# Antibody Fv variants against a Klebsiella pneumoniae response regulator

The target was a response regulator from Klebsiella pneumoniae: MNSSNHNMSAVIIDDHPFARLALKTVLENQNIVVTGEAADDFHAIQLVDRLQPDIVIVDVMQIGSSGIDVVTKLRQNHYAGSIVMVSGKNQIFYRKCSVDAGANAFISKKESMDNFVAAI

The starting Fv, numbered sequentially along each chain, was: VH: QVQLQQSGPRLVRPSQTLSLTCAISGDSIKTFFNQWNWIRQSPSRGLEWLGYTAYIPRWHNDYAVSVKSRITVNPDTSRNQFTLQLNSVTPEDTALYYCARSGWSVNFEYWGQGTLVTVSS VL: QSALTQPASVSGSPGQSITISCTGTSSDGVRISSVSWYQQHPDKAPKVLLYYVDERPSGVSSRFSGSKSGNTASLTISGLQAEDQADYHCSSYTRSIDAVFGGGTKLTVL

The predicted pose of the binder on its target:
Amino acid sequence: MNSSNHNMSAVIIDDHPFARLALKTVLENQNIVVTGEAADDFHAIQLVDRLQPDIVIVDVMQIGSSGIDVVTKLRQNHYAGSIVMVSGKNQIFYRKCSVDAGANAFISKKESMDNFVAAI
Amino acid sequence: QVQLQQSGPRLVRPSQTLSLTCAISGDSIKTFFNQWNWIRQSPSRGLEWLGYTAYIPRWHNDYAVSVKSRITVNPDTSRNQFTLQLNSVTPEDTALYYCARSGWSVNFEYWGQGTLVTVSS
Amino acid sequence: QSALTQPASVSGSPGQSITISCTGTSSDGVRISSVSWYQQHPDKAPKVLLYYVDERPSGVSSRFSGSKSGNTASLTISGLQAEDQADYHCSSYTRSIDAVFGGGTKLTVL
Repeated sequence: MNSSNHNMSAVIIDDHPFARLALKTVLENQNIVVTGEAADDFHAIQLVDRLQPDIVIVDVMQIGSSGIDVVTKLRQNHYAGSIVMVSGKNQIFYRKCSVDAGANAFISKKESMDNFVAAI
Repeated sequence: QVQLQQSGPRLVRPSQTLSLTCAISGDSIKTFFNQWNWIRQSPSRGLEWLGYTAYIPRWHNDYAVSVKSRITVNPDTSRNQFTLQLNSVTPEDTALYYCARSGWSVNFEYWGQGTLVTVSS
Repeated sequence: QSALTQPASVSGSPGQSITISCTGTSSDGVRISSVSWYQQHPDKAPKVLLYYVDERPSGVSSRFSGSKSGNTASLTISGLQAEDQADYHCSSYTRSIDAVFGGGTKLTVL
């Protein structure tokens, strides 16, 4: 619980249209306000810096960048909030790299949405 | 275990509505975040995604721009099935039509058996 | 839209390895790191072989593997067998389009 009448805020960074819709719906059902969405790392970094959300959800798999790169850049820019990685990859090495870069949680898209809810 | 079974007419006259049904077994159409898709295949265009319906505590739809003005995908929760309606068909809509499930993981894991629909006089 | 480009056909002899490419355009572009591959035998529905470039579902032979380099995802079939003769499709998405498919590749086993 942050301020006296404020729900937690979140920004979604996911490059798939249905995945963004699904994540937004889950967050809103948990009374978390989605204040922004981005589909690429450049807009994501700018958006997080401007909005300073409590939570950032990251799943970006683009040419020349990844969700791990986004996490790294956010932490280098001193973002202090929670970062939850969500990914279609489930390899142990990718999970470890995500946490080492500064993610607070890693959720595979091969797992149920209940695991995501538990992490937030 | 999940199976998708298609039905519907195989011949449709130009300007009429193409209607197909996909019945689901081994899963519920209301399982959160599954996308229930229609995809068609023709020699000239290959595989072409048409649209979906999905239950995300309420029904959401999205459709390919190429058919958006003519298509409706409707769930039927009582029969655990979903339908394709494509209005004002022309011979260019002749294709092999598939239903398929995708969702949160974004790959098409389960496909119906396919229905070849011919649009001609 | 031809957002994903595949060769129209490839061929190989039993026991060899073959590779099928899937190349995307870059303008608001197709997510090459999220490419899925499907095998389709005549008169059958497509069957998923790989997703997220190199993830293999349970029950799919390890002879099927995937990789990417730059703007191209690749499906490699090692130890080619007669039953591998089929059409192969790649698929992905864009930031605004839930699914796009390549044009398909017909594999002939000689």

All structures and outcomes here were computed predictions, and none was measured.

1. VL R31T was predicted to make binding stronger. In CDR-L1, the arginine had formed a salt bridge with target D15 and a hydrogen bond to the backbone of target A39. Threonine gave up both and only grazed D15, while VL Y52 gained contact with target M61. These contacts did not readily explain the improvement, although a shorter side chain may have let the neighboring loops settle more comfortably. This variant became the best design so far.

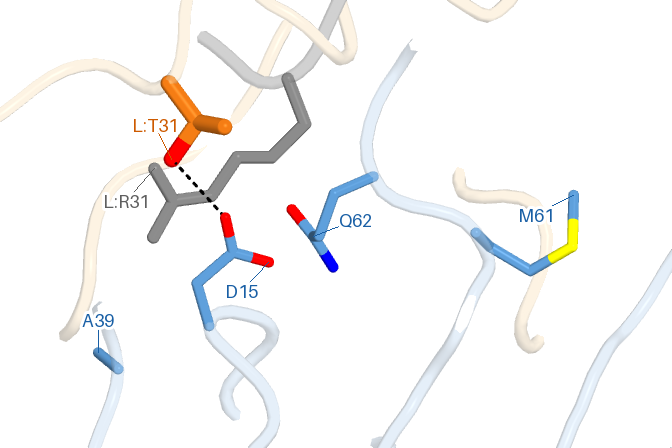
VL R31T is shown with target D15, A39, M61 and Q62, with the old side chain in gray, the new one in orange and target residues in blue. The close-ups each come from a single predicted structure, whose polar contacts are dashed; the discussion ignores those that don't recur across predictions.

2. Relative to the best design so far, VH H60F made the modelled interaction neither stronger nor weaker. The CDR-H2 histidine had rested against L21 on a target helix. Phenylalanine kept that contact and reached target T25, as did VH I56. Either ring apparently covered this patch adequately, and the replacement was not kept.

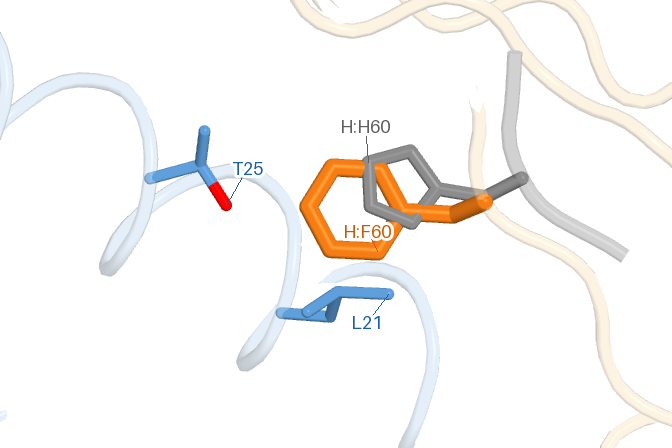
VH H60F is shown with target L21 and T25.

3. Engineered into the best design so far, VL S96M was predicted to preserve binding. Serine at this CDR-L3 position had only brushed target P17, and methionine did the same. A longer, greasier side chain generally helps only if it finds a surface to bury against, and this one seemed to find little. Serine stayed.

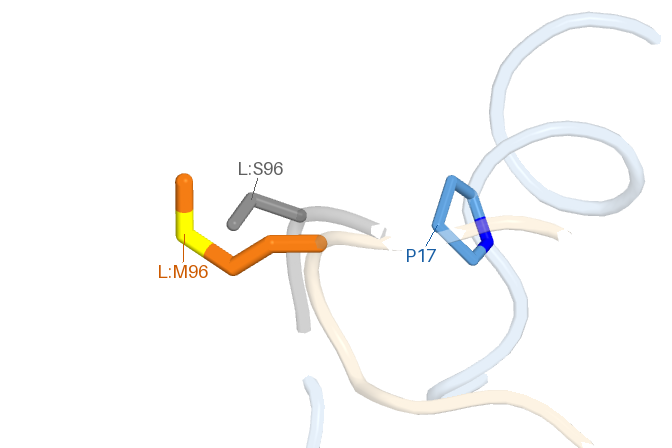
VL S96M is shown with target P17.

4. The variant combining VH A54Y with VL Y52W, Y93Q and R95D was expected to be far less able to bind. Beforehand, VH A54 in CDR-H2 had touched target F18, and VL Y52 in CDR-L2 had touched target M61. In CDR-L3, VL Y93 had hydrogen-bonded to target D15, and the backbone of VL R95 to target R20. The variant could not be placed reliably on the target, so its contacts were unknown. Crowding by larger rings, loss of the tyrosine's bond and a new negative charge near D15 were all plausible causes, but none was isolated. All four replacements were dropped.

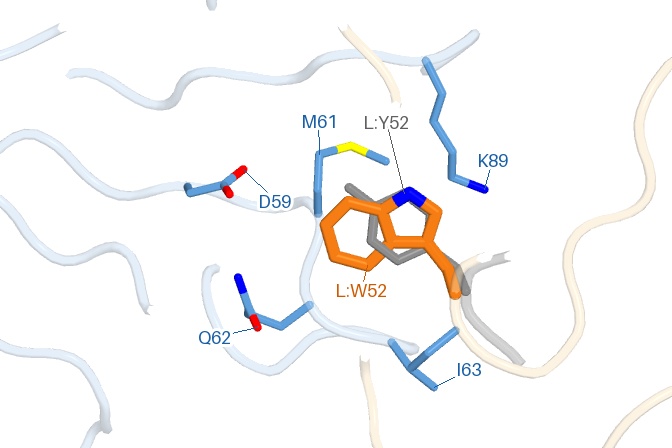
VL Y52W is shown with target D59, M61, Q62, I63 and K89, with the variant superimposed on the earlier design's pose.

5. When VL Y93L was put into the binder, predicted affinity fell. Tyrosine had lain against target D15 and H16 while hydrogen-bonding to D15, whereas leucine kept only the H16 contact. Nearby, VL R95 lost its hold on target R20 and A39. A new hydrogen bond from VL Y52 to target K109 and contact between VL I97 and target P17 did not compensate. The tyrosine, which seemed to support its loop as well as its own contacts, was retained.

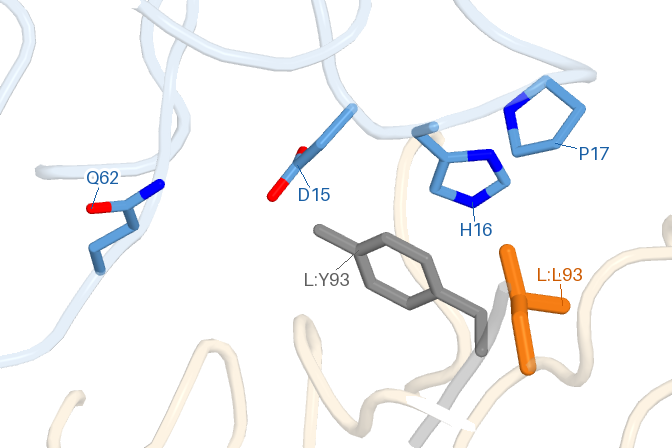
VL Y93L is shown with target D15, H16, P17 and Q62.

6. Together, VH F33N and Q35S with VL S34G and I97M were predicted to make binding far weaker. In CDR-H1, VH F33 had covered target F18, A22 and V26, a hydrophobic stripe along a helix, and VH Q35 had also met F18. VL S34 and I97 had made only glancing contact with target Q62 and P17, respectively. No trustworthy binding arrangement emerged for the variant. Small polar side chains would probably cover that stripe poorly, but the loss could not be assigned to any one replacement, and none was kept.

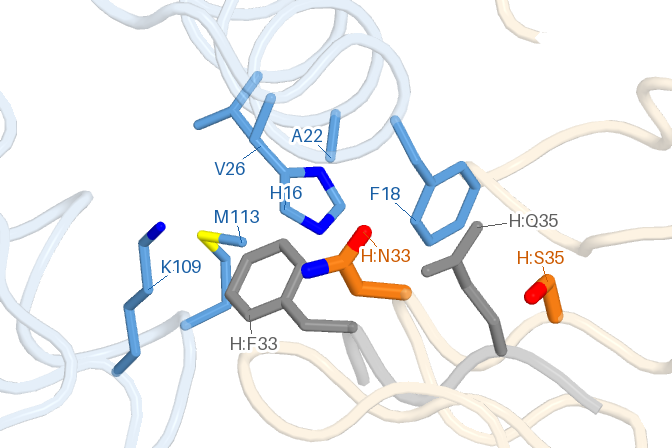
VH F33N and Q35S are shown with target H16, F18, A22, V26, K109 and M113.

7. Relative to the best design so far, VL Y93Q made the computed interaction weaker. Glutamine touched target P17 in place of D15 and H16. VH V106 also lost contact with target H16, and the backbone bond from VL R95 to target R20 disappeared. Although glutamine can donate hydrogen bonds, it did not reproduce the one to D15. Alongside the leucine result, this suggested that the shape of the aromatic ring mattered, and tyrosine stayed.

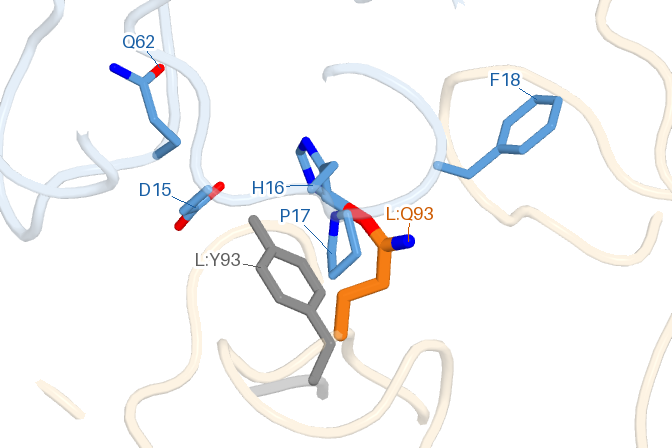
VL Y93Q is shown with target D15, H16, P17, F18 and Q62.

8. Built into the best design so far, VL R95S preserved predicted binding. Serine lost the arginine's contact with target A39 but kept the hydrogen bond to target R20. That bond came from the binder's backbone, which probably explained why so much side chain could be removed at little cost. The replacement was not carried forward.

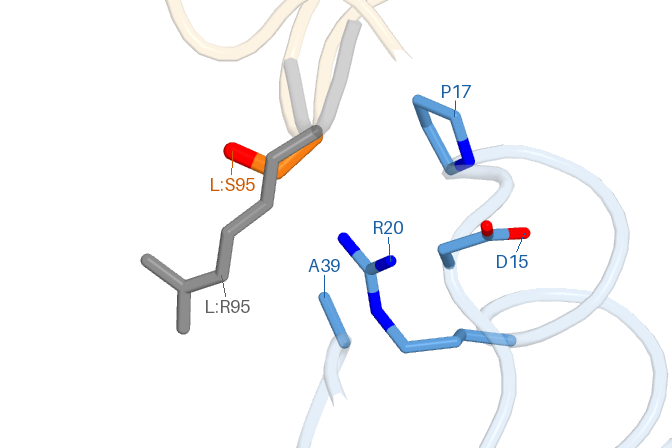
VL R95S is shown with target D15, P17, R20 and A39.

9. The VH P57Y variant was expected to be better able to bind the target. Proline in CDR-H2 had scarcely reached target N29, whereas tyrosine lay across T25, V26 and N29 on the helix. VH I56 and H60 gained contact with target T25, although I56 left target L21, and VH W104 gained a backbone hydrogen bond to target K109. The larger side chain appeared to cover helical surface that proline had left open. This became the best design so far.

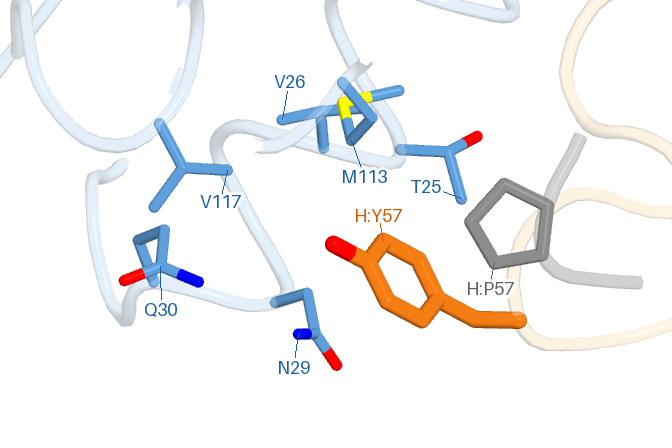
VH P57Y is shown with target T25, V26, N29, Q30, M113 and V117.

10. With VL R95P in the binder, predicted affinity held. In the best design so far, the arginine had also formed a salt bridge with target D40. Proline lost this but kept the contact with target A39 and the backbone bond to target R20, while VL E55 lost its packing against target K89. Again the backbone seemed more important than the charge at this position. The replacement was not adopted.

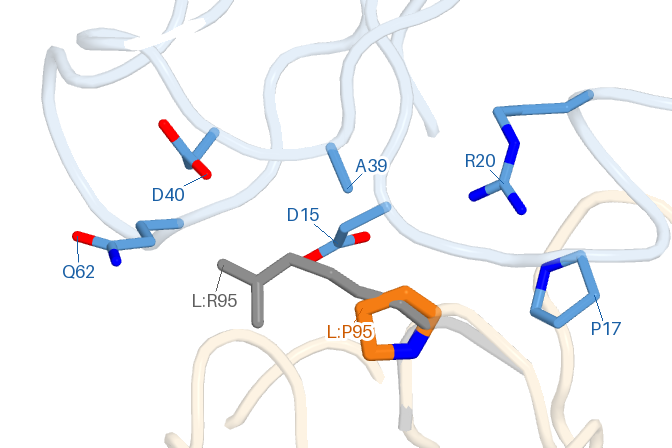
VL R95P is shown with target D15, P17, R20, A39, D40 and Q62.

11. VH F32W and Y57I with VL S34Q and Y93F were predicted to leave binding about the same. VH W32 kept the CDR-H1 contact with target M113, VH I57 held target T25 and N29 but not V26, and VL Q34 rested more fully on target M61. VL F93 still lay against target D15 and H16, without the hydrogen bond. Elsewhere, VH W104 lost target V86 and its backbone bond to target K109, and VL S33 lost target Q62. The result fitted the idea that the ring at VL 93 mattered more than its hydroxyl, although gains and losses could have cancelled. The set was not kept.

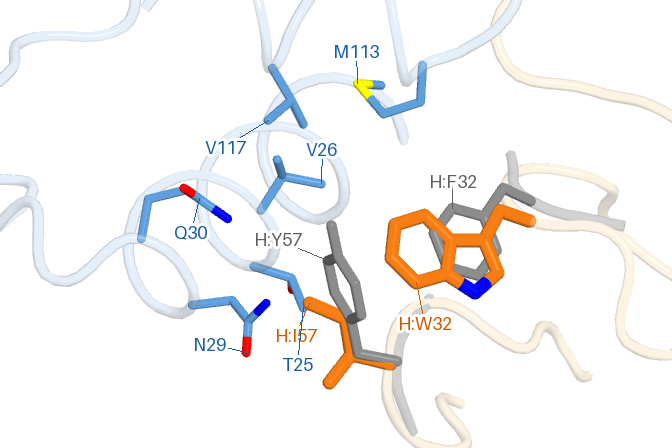
VH Y57I and F32W are shown with target T25, V26, N29, Q30, M113 and V117.

12. Compared with the best design so far, VL I97G made the modelled interaction weaker. Both residues only skimmed target P17, so direct contact did not explain the loss. However, VL R95 lost its backbone bond to target R20 and its contact with A39, and VH H60 came away from target T25. Glycine allows a backbone unusual freedom and may have unsettled CDR-L3. Isoleucine stayed.

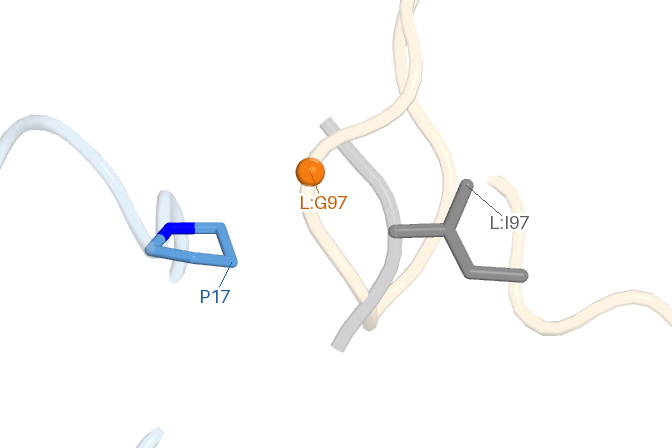
VL I97G is shown with target P17.

13. Engineered into the best design so far, VH Q35Y was predicted to loosen binding greatly. Glutamine had simply rested on target F18. Tyrosine kept that contact, hydrogen-bonded to the F18 backbone and reached target L21, while VL gained contacts with target D15 and P17. Yet VH A54 and I56 both lost F18, and VH H60 lost target T25. The bulky ring probably pushed CDR-H2 off the helix, improving its own contacts at its neighbors' expense. Glutamine was retained.

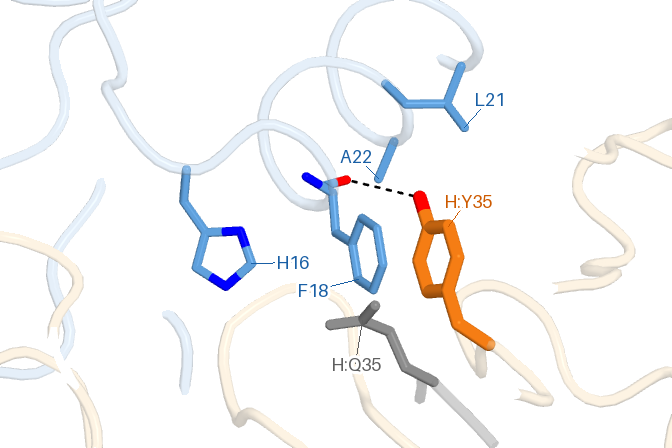
VH Q35Y is shown with target H16, F18, L21 and A22.

14. The variant combining VH G103D with VL Y52Q, R95L and D98N was expected to be better able to bind. In CDR-H3, glycine had made no steady contact, whereas VH D103 formed a salt bridge with target K110. VL Q52 gave up target M61, kept G88 and added a backbone hydrogen bond to K89. VL L95 exchanged target A39 and the D40 salt bridge for packing against D15, keeping its bond to R20. VL N98 kept a backbone bond to target H16 but no longer packed against it. Elsewhere, VH W104 traded target V86 for F18, VH S105 met target K109 and VL Y51 met target K110. Pairing an acid with that lysine was an attractive explanation, but it was not tested alone. All four replacements entered the best design so far.

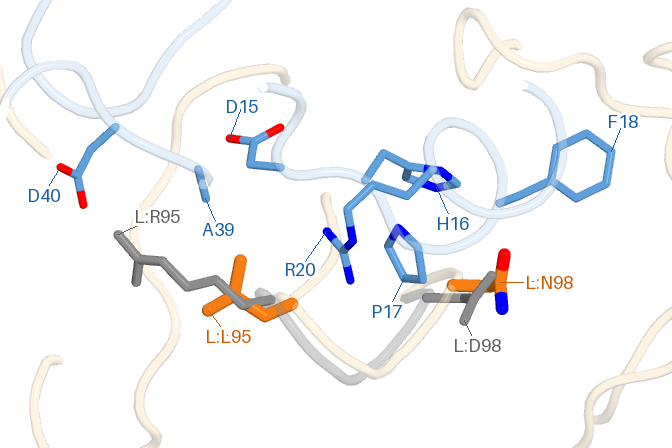
VL R95L and D98N are shown with target D15, H16, P17, F18, R20, A39 and D40.

15. When VH Q35E and N107Y and VL T31Y and N98D were put into the binder, predicted affinity held. VH E35, similar in size to glutamine, stayed against target F18, and VL Y31 touched target I63 as threonine had. VH Y107 in CDR-H3 turned a faint contact with target K110 into a hydrogen bond. VL D98 kept its bond to target H16 and added one to the F18 backbone. New hydrogen bonds must repay the cost of shedding water, which may explain the lack of net gain. These replacements were not kept.

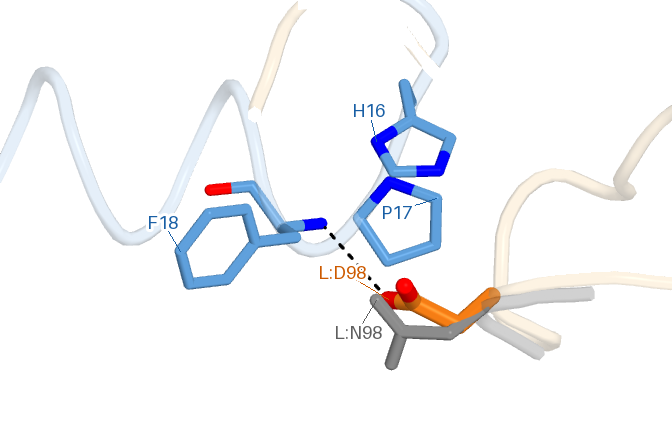
VL N98D is shown with target H16, P17 and F18.

16. VL Y93L, now made in the updated best design so far, was predicted to make binding far weaker. Leucine again kept target H16 but lost the packing and hydrogen bond with D15. This time CDR-H3 suffered too: VH D103 lost its salt bridge with target K110, VH W104 its backbone bond to target K109, and VH V106 its contact with target H16. The tyrosine thus appeared to help position both chains on the target, and it was retained.

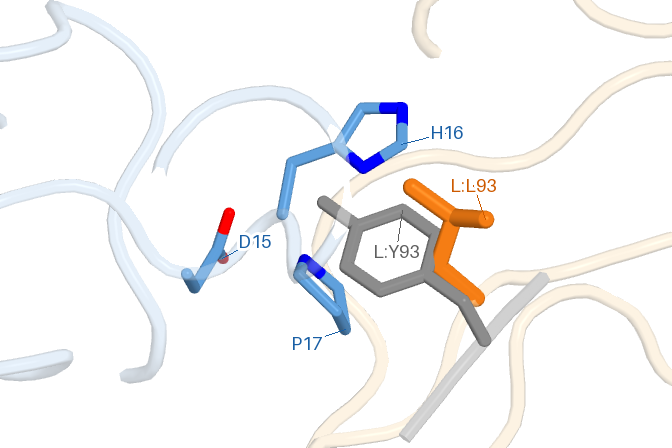
VL Y93L is shown with target D15, H16 and P17.

The best design overall was variant 14, which carried VH P57Y and G103D with VL R31T, Y52Q, R95L and D98N. It was predicted to bind far better than the start, with a confidently modelled interface.

Its sequence was: VH: QVQLQQSGPRLVRPSQTLSLTCAISGDSIKTFFNQWNWIRQSPSRGLEWLGYTAYIYRWHNDYAVSVKSRITVNPDTSRNQFTLQLNSVTPEDTALYYCARSDWSVNFEYWGQGTLVTVSS VL: QSALTQPASVSGSPGQSITISCTGTSSDGVTISSVSWYQQHPDKAPKVLLYQVDERPSGVSSRFSGSKSGNTASLTISGLQAEDQADYHCSSYTLSINAVFGGGTKLTVL

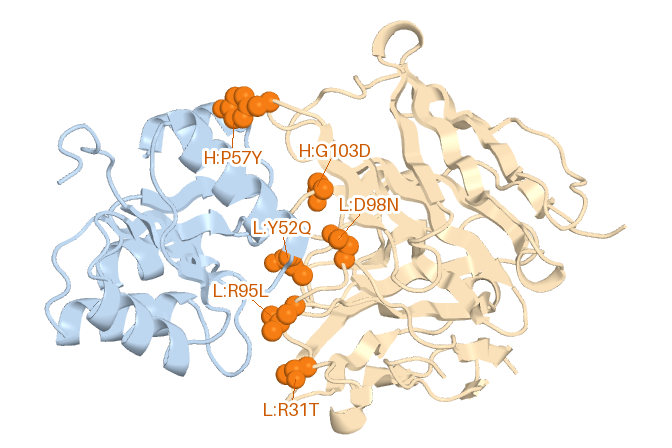
The whole final complex is shown with the target in pale blue, the binder in pale orange and the side chains that differ from the start as orange spheres.

The predictions favored a binder that covered the target helix from F18 to N29 with closely fitting, largely hydrophobic side chains. VH F33, Y52, A54 and I56 supplied much of that surface, and tyrosine extended it better than proline at VH 57. At VH 35, beside target F18, a side chain about the size of glutamine was favored. At target D15 and H16, the predictions preferred an aromatic ring at VL 93, with tyrosine the best supported, and threonine over arginine at nearby VL 31. Around the target's lysines, the favored design placed VH W104 against K109, acidic VH D103 against K110, and VL D54 and E55 against K89, although none of these contributions was isolated.

The predictions argued against leucine or glutamine at VL 93, tyrosine at VH 35 and glycine at VL 97. Making VH 33 and 35 small and polar also looked risky, though it was tried only alongside other replacements. VL 95 accepted quite different side chains while its backbone bond to target R20 survived. Overall, added contacts did not ensure better predicted binding, particularly when they came at the expense of a neighboring loop's fit.